Side-chain choices for a nanobody against LexA

The chemical problem at this site on LexA, the SOS regulatory protein from Actinomycetes, was one of mixed character. Hydrophobic side chains on strands lay beside loops bearing acidic groups and exposed backbone, and a binder had to cover the former without leaving buried polar groups unpaired.

Target sequence, possibly a single domain: MAPSPPAERQQPFLTAEENFEEALTLPASLVGHGDFFTLRVRGDSMIEAAICDGDIVVVRRQPTADNGAIVAAMLDGEATVKVLQVTDGHVRLLPRNPHYPPVDADDATILGLVVSILRRLR

Starting nanobody: QVQLVESGGGLVQAGDSLTLSCAASGRTFSIKAMGWFRQHPGKEREFVASIVLSNGITYYADSVKGRFTISRDDVKNMVYLQMNSLKPEDTAVYYCAASLKTYGVDKPETYAYWGQGTQVTVSS

Co-folded model of the target and the binder:
């Protein structure tokens, strides 16, 4: 298995110069209610949670989540998808791939809760 | 080590707009997030809006979404709350707060430093 960077990075869905990506309309019965955005997954740090390179995650905007939730977070200017752990006021971001270490993330900004995964099959 | 001073409160009519300002001084390089909270008489402080300073990400209470906007001026060490379409239920003492953390910025216990508060009164 080729190692990836310690923290998996995500790009925003839709950038001004890069590509027009089709807007996605998702029913509330699938994603629930709230304010949502999407990110494309790059890398394999969440492979054991069945989140694969190229997947699109649907994120509900919120500043906190329960321990063990899969979140999108901004760390060091980049988005990443990881499992949230808050213990005694300390924040860590946990991968779901044994080749990657947990990341101390007291400076991370929680972008929101990952509520759905979209994968195009070919 | 961080002092926060709010200004811009006052008496306005329903439907009016008002801008609150918060000036930060002291060891401001340690501040990671800024927030606005409000306290209605006899109630606990409630979250209004927050901004993470490193990336500009903002959060709002549901009751103010679409009407209030938090913003900042890093050169002046100022944070603002633009309040549009004010309602009588917006009447409260508004507090500026500063956090050394970026997690839990919708919760008052996250914030280490607080201003003195500024009264906003919205008459019907």

All structures and effects were computed by comparing modelled interfaces, and none was measured. Numbering runs sequentially along each chain, without an antibody scheme. Every substitution was in the nanobody, and each variant was compared with the parent sequence, the best design up to that point.

Initially, the binder's CDR1 residue K32 formed a salt bridge with target D107, and its CDR2 residue N55 hydrogen-bonded to target T109. From CDR3, Y103 lay against the target's T64, L84, V86, V91 and I110 and hydrogen-bonded to its A65 backbone.

In the Y59->W variant, altered in CDR2, predicted recognition of the target was far better. The tyrosine had rested on target Q62, P63 and T109 and hydrogen-bonded to the I110 backbone. Tryptophan kept Q62 and P63, exchanging the rest for packing on R61 and L111, while binder T58 gained a backbone hydrogen bond to R61. The broader ring probably covered this surface well enough to outweigh the lost bond. This variant became the parent sequence.

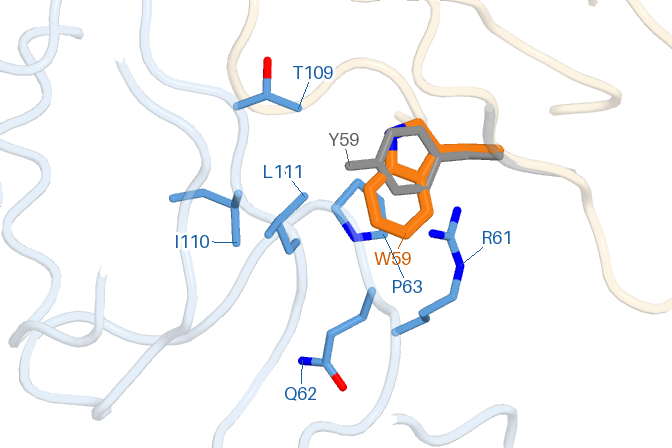
Y59->W beside target R61, P63 and L111, with the old side chain gray, the new one orange and target residues blue. Here and below, any dashes link polar atoms that lie close in one sampled model; some don't hold up in repeat predictions, and the text doesn't count them.

With Y103->L and D106->F in CDR3, affinity was estimated to be far lower than that of the parent sequence. Binder Y103 had covered the hydrophobic patch and binder D106 had touched target P63, but the variant had no reliable placement, so its contacts could not be read.

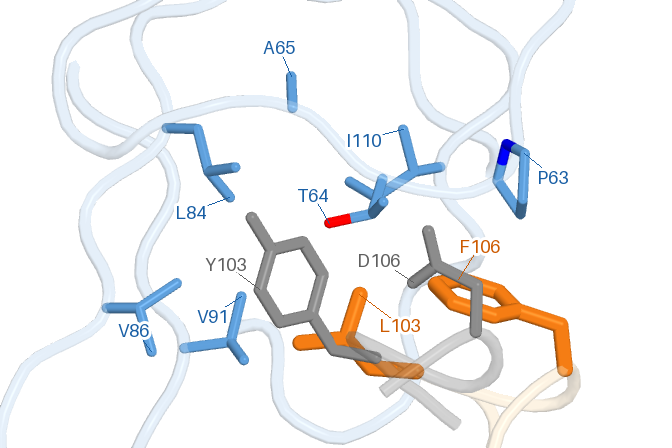
Y103->L and D106->F with target P63, T64, V86 and V91.

The variant combining F29->S in CDR1 with Y103->P was expected to bind more weakly than the parent sequence. Neither residue at binder position 29 made a lasting target contact. Proline retained only target V91, suggesting that it was too short to span the patch, although an indirect effect of the serine remained possible.

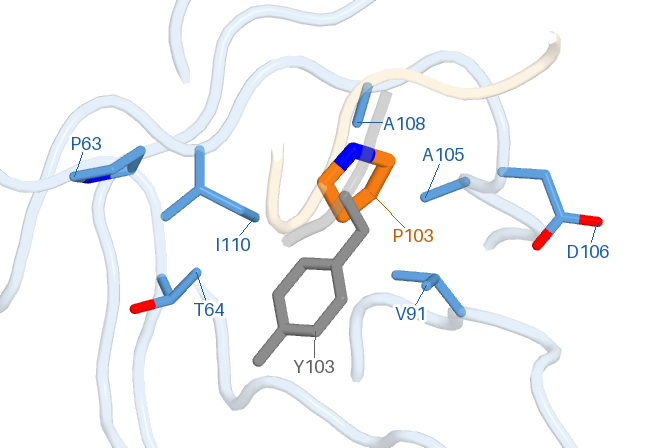
Y103->P with target T64, V91 and I110.

In the CDR3 variant carrying Y103->R and G104->H, modelled recognition was far poorer. The glycine had only grazed target P63 and T64, and no dependable pose emerged after the changes. A charge over hydrophobic residues or added bulk at the glycine could have been responsible.

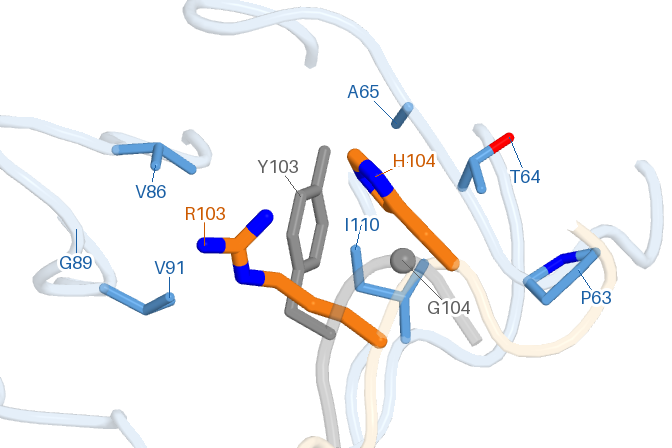
Y103->R and G104->H with target P63, T64, V86 and V91.

The affinity estimated for I57->L with W59->F, both in CDR2, fell far below that of the parent sequence. Leucine kept target T109 and traded M74 for L111, while phenylalanine kept R61, Q62 and P63 and traded L111 for T109. Binder V52 and V105 gained packing on target T109 and P63, respectively. However, binder T58 lost its bond to target R61, and framework K65 lost a salt bridge to target D35. The new packing apparently did not compensate.

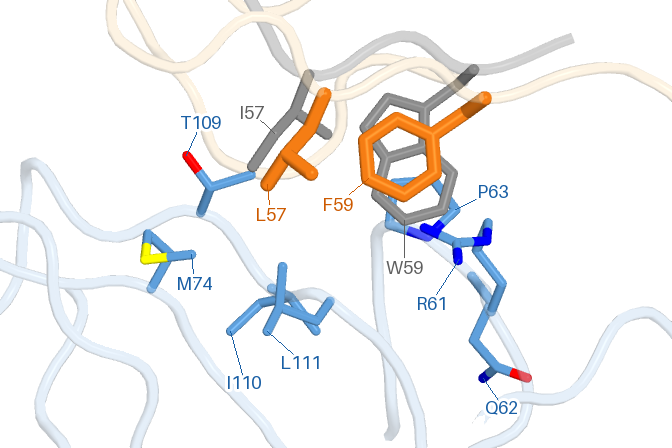
I57->L and W59->F with target R61, M74, T109 and L111.

Weaker binding than the parent's was predicted for Y103->L with G104->S. Serine made a backbone-to-backbone hydrogen bond with target P63, but leucine reached only V91 and I110 and lacked the bond to A65. Hydrophobic character alone seemed a poor replacement for tyrosine's reach and hydroxyl.

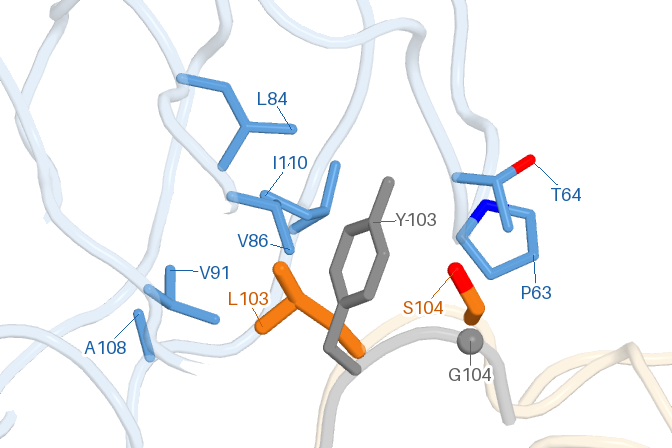
Y103->L and G104->S with target P63, V91 and I110.

In the I57->V and D106->Q variant, computed recognition was better. The smaller valine in CDR2 left target M74 but stayed on T109. Glutamine in CDR3 preserved the packing on target P63 and added a hydrogen bond to T64. Its longer, neutral side chain plausibly suited that polar edge, though the pairing prevented crediting either change alone. Both were carried forward.

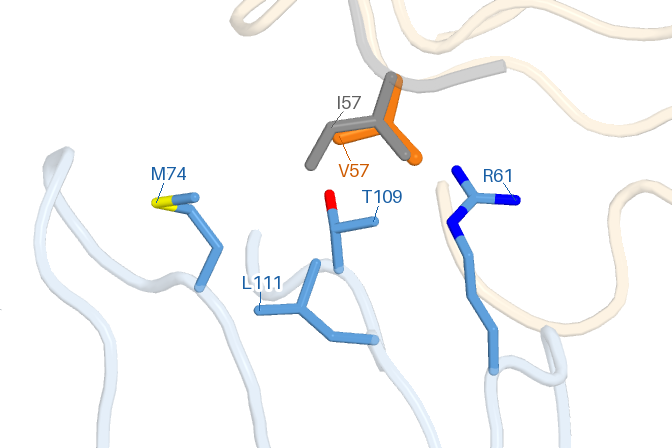
I57->V with target M74, T109 and L111.

For V52->A in CDR2, estimated affinity was lower than that of the parent sequence. Both side chains merely brushed target T109, yet the pose shifted and binder Q106 lost its bond to target T64. The valine may have helped position the binding loops.

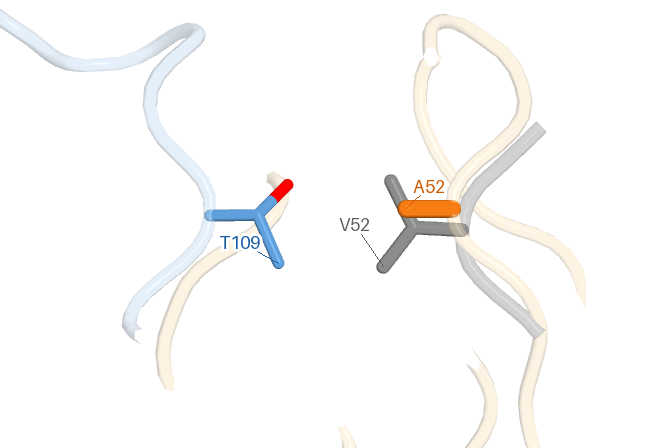
V52->A beside target T109.

The Y103->R and G104->R variant was expected to bind far more weakly than the parent sequence. It could not be placed with confidence. Adjacent positive charges were presumably ill suited to the hydrophobic patch the tyrosine had covered.

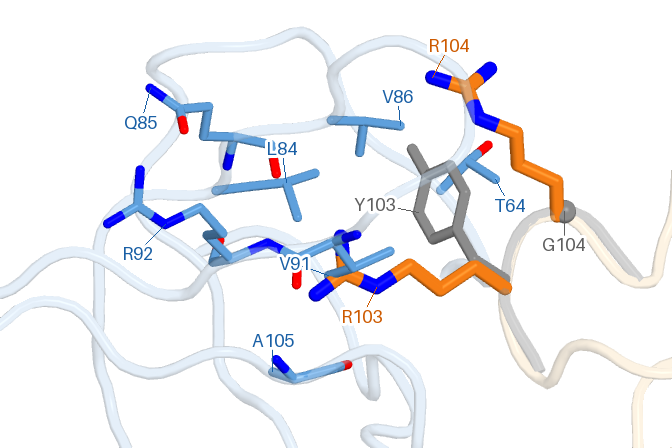
Y103->R and G104->R, laid onto the parent's pose, with target L84, V86 and V91.

With W59->Y and the CDR3 substitution K101->T, predicted recognition was far poorer. The lysine had scarcely reached target G89, whereas the tryptophan had packed broadly. No convincing pose remained. Since the starting design had also carried Y59, the reversal alone was not an obvious explanation.

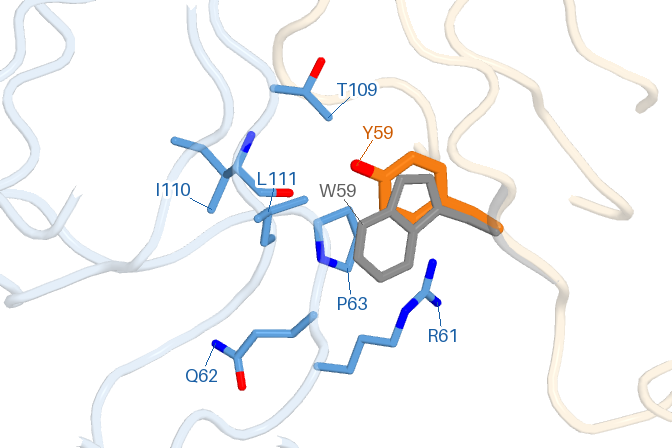
W59->Y, laid onto the parent's pose, with target R61, P63 and L111.

The W59->F and T102->P variant's estimated affinity was below that of the parent sequence. Phenylalanine lost target L111, and binder T58 again lost its bond to target R61. In CDR3, threonine's hydrogen bonds to the backbone of target D106 and A108 gave way to proline packing on target D107. The recurring loss at R61 suggested a cost of the smaller ring, though proline may have contributed.

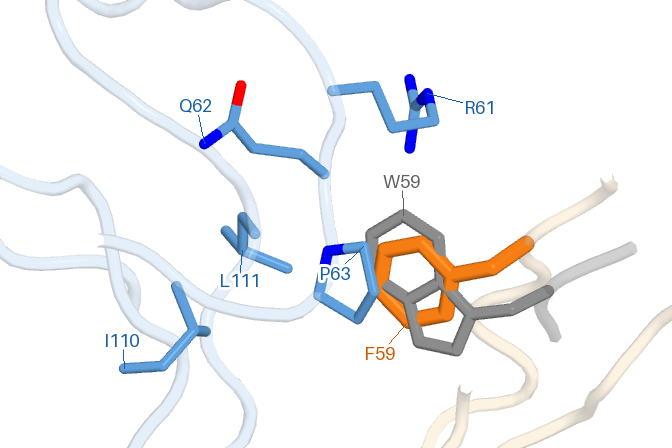
W59->F with target R61, Q62, P63 and L111.

Binding far weaker than the parent's was expected for W59->Y with T102->S. Serine retained a hydroxyl in principle capable of threonine's bonds to the target backbone, but the pose was too uncertain to show whether they survived or what the tyrosine touched.

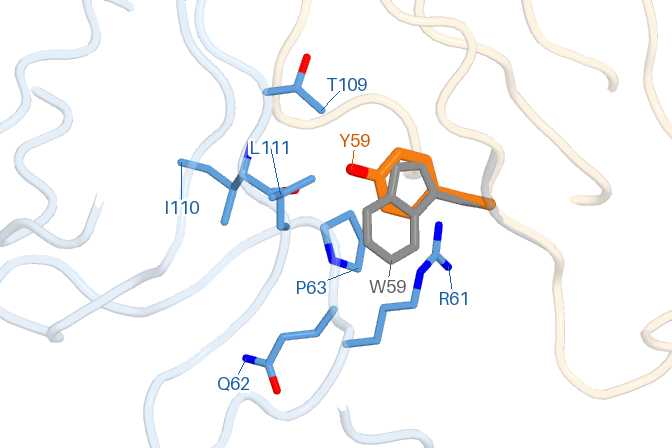
W59->Y, superimposed on the parent's pose, with target R61, T109 and L111.

In the Q106->Y variant, modelled recognition was far poorer. Tyrosine packed against target P63 and T64 without glutamine's hydrogen bond to T64. As the only substitution, it indicated that this edge preferred a flexible polar partner to a rigid ring.

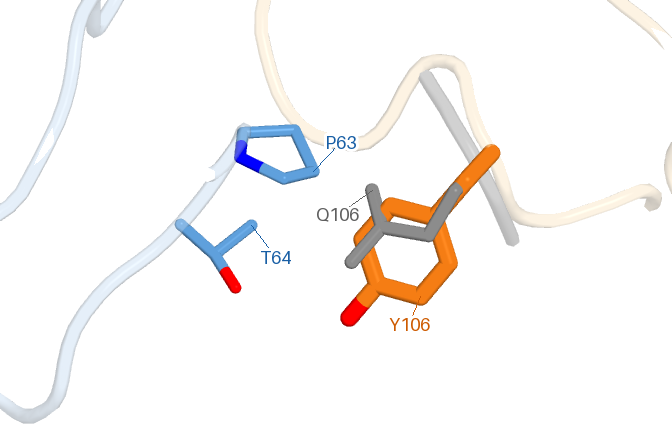
Q106->Y with target P63 and T64.

For T58->N in CDR2 with T102->L, estimated affinity was higher than that of the parent sequence. Asparagine preserved the bond to target R61, as a backbone interaction could. Leucine gave up threonine's hydrogen bonds and packed on target D107. Those bonds were apparently dispensable, but the contacts did not clearly explain the gain or assign it to either change. Both entered the parent sequence.

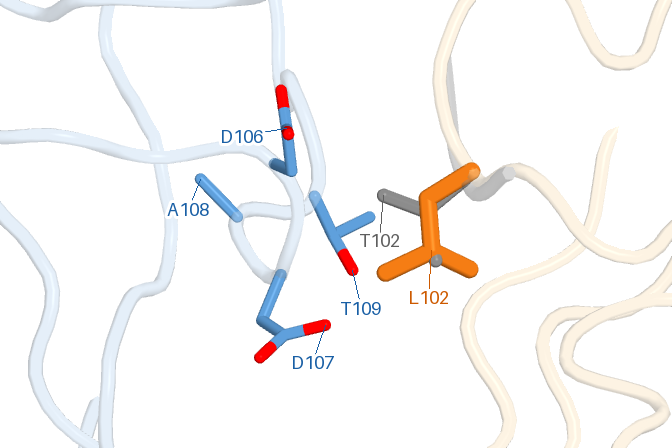
T102->L with target D106, D107 and A108.

The L102->N and Y103->I variant was predicted to bind far more weakly than the parent sequence. Asparagine replaced packing on target D107 with a hydrogen bond to its backbone. Isoleucine held only target V91 and I110, so reduced coverage of the patch was a likely contributor.

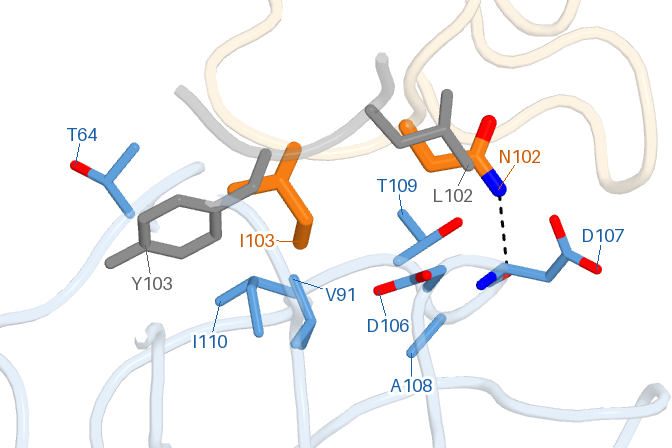
L102->N and Y103->I with target V91, D107 and I110.

With Y103->H and K107->R in CDR3, computed recognition was far poorer. Binder position 107 had no persistent target contact either way. Histidine kept target T64, V86 and V91 but lost L84, I110 and the bond to A65, suggesting that a smaller, more polar ring was insufficient.

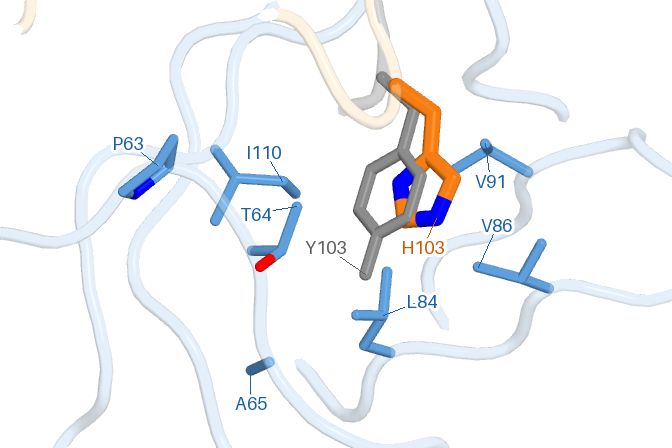
Y103->H with target T64, A65, V86 and V91.

The Y103->P and Q106->D variant's affinity was estimated to be far lower than that of the parent sequence. Proline again touched only target V91, while aspartate stayed on target P63 without bonding to T64. Both losses probably mattered.

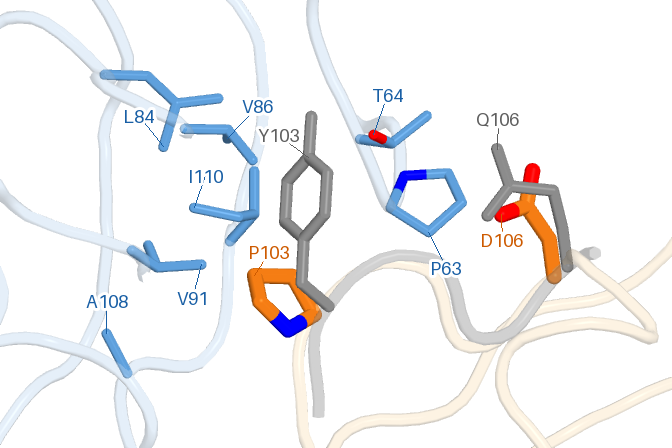
Y103->P and Q106->D with target P63, T64 and V91.

The best design overall combined I57->V, T58->N, Y59->W, T102->L and D106->Q. Its interface was modelled with confidence, and its predicted binding was far stronger than that of the starting nanobody.

Final sequence: QVQLVESGGGLVQAGDSLTLSCAASGRTFSIKAMGWFRQHPGKEREFVASIVLSNGVNWYADSVKGRFTISRDDVKNMVYLQMNSLKPEDTAVYYCAASLKLYGVQKPETYAYWGQGTQVTVSS

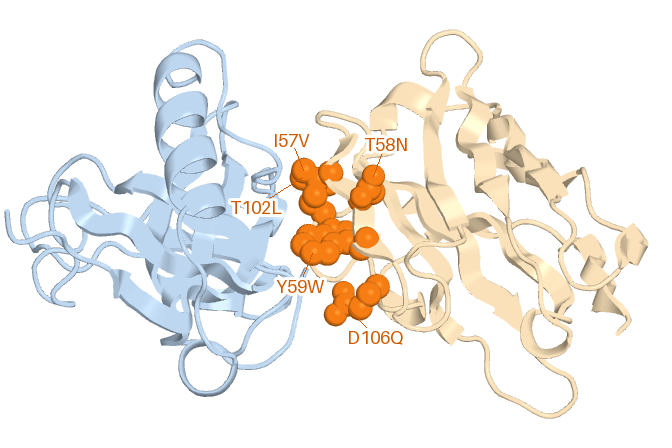
The final complex, with the target pale blue, the binder pale orange and side chains differing from the start as orange spheres.

The predictions favored an interface built around aromatic side chains at binder positions 59 and 103. Tryptophan at 59 spanned target R61, Q62, P63 and L111. Tyrosine at 103 covered target L84, V86, V91 and I110 while bonding to the A65 backbone. Every variant that replaced either fared worse, although each also carried another substitution.

Around these, the models favored glutamine at binder 106 for its bond to target T64, and valine at 52 as a probable support. Valine at 57 on target T109 and L111, asparagine at 58 and leucine at 102 on target D107 were favored only as parts of pairs. Binder K32, N55 and K65 supplied polar links to target D107, T109 and D35, respectively, but were never varied. The predictions argued against smaller rings at 59, shorter or charged side chains at 103, an aromatic ring at 106, and trimming V52 simply because it made little contact.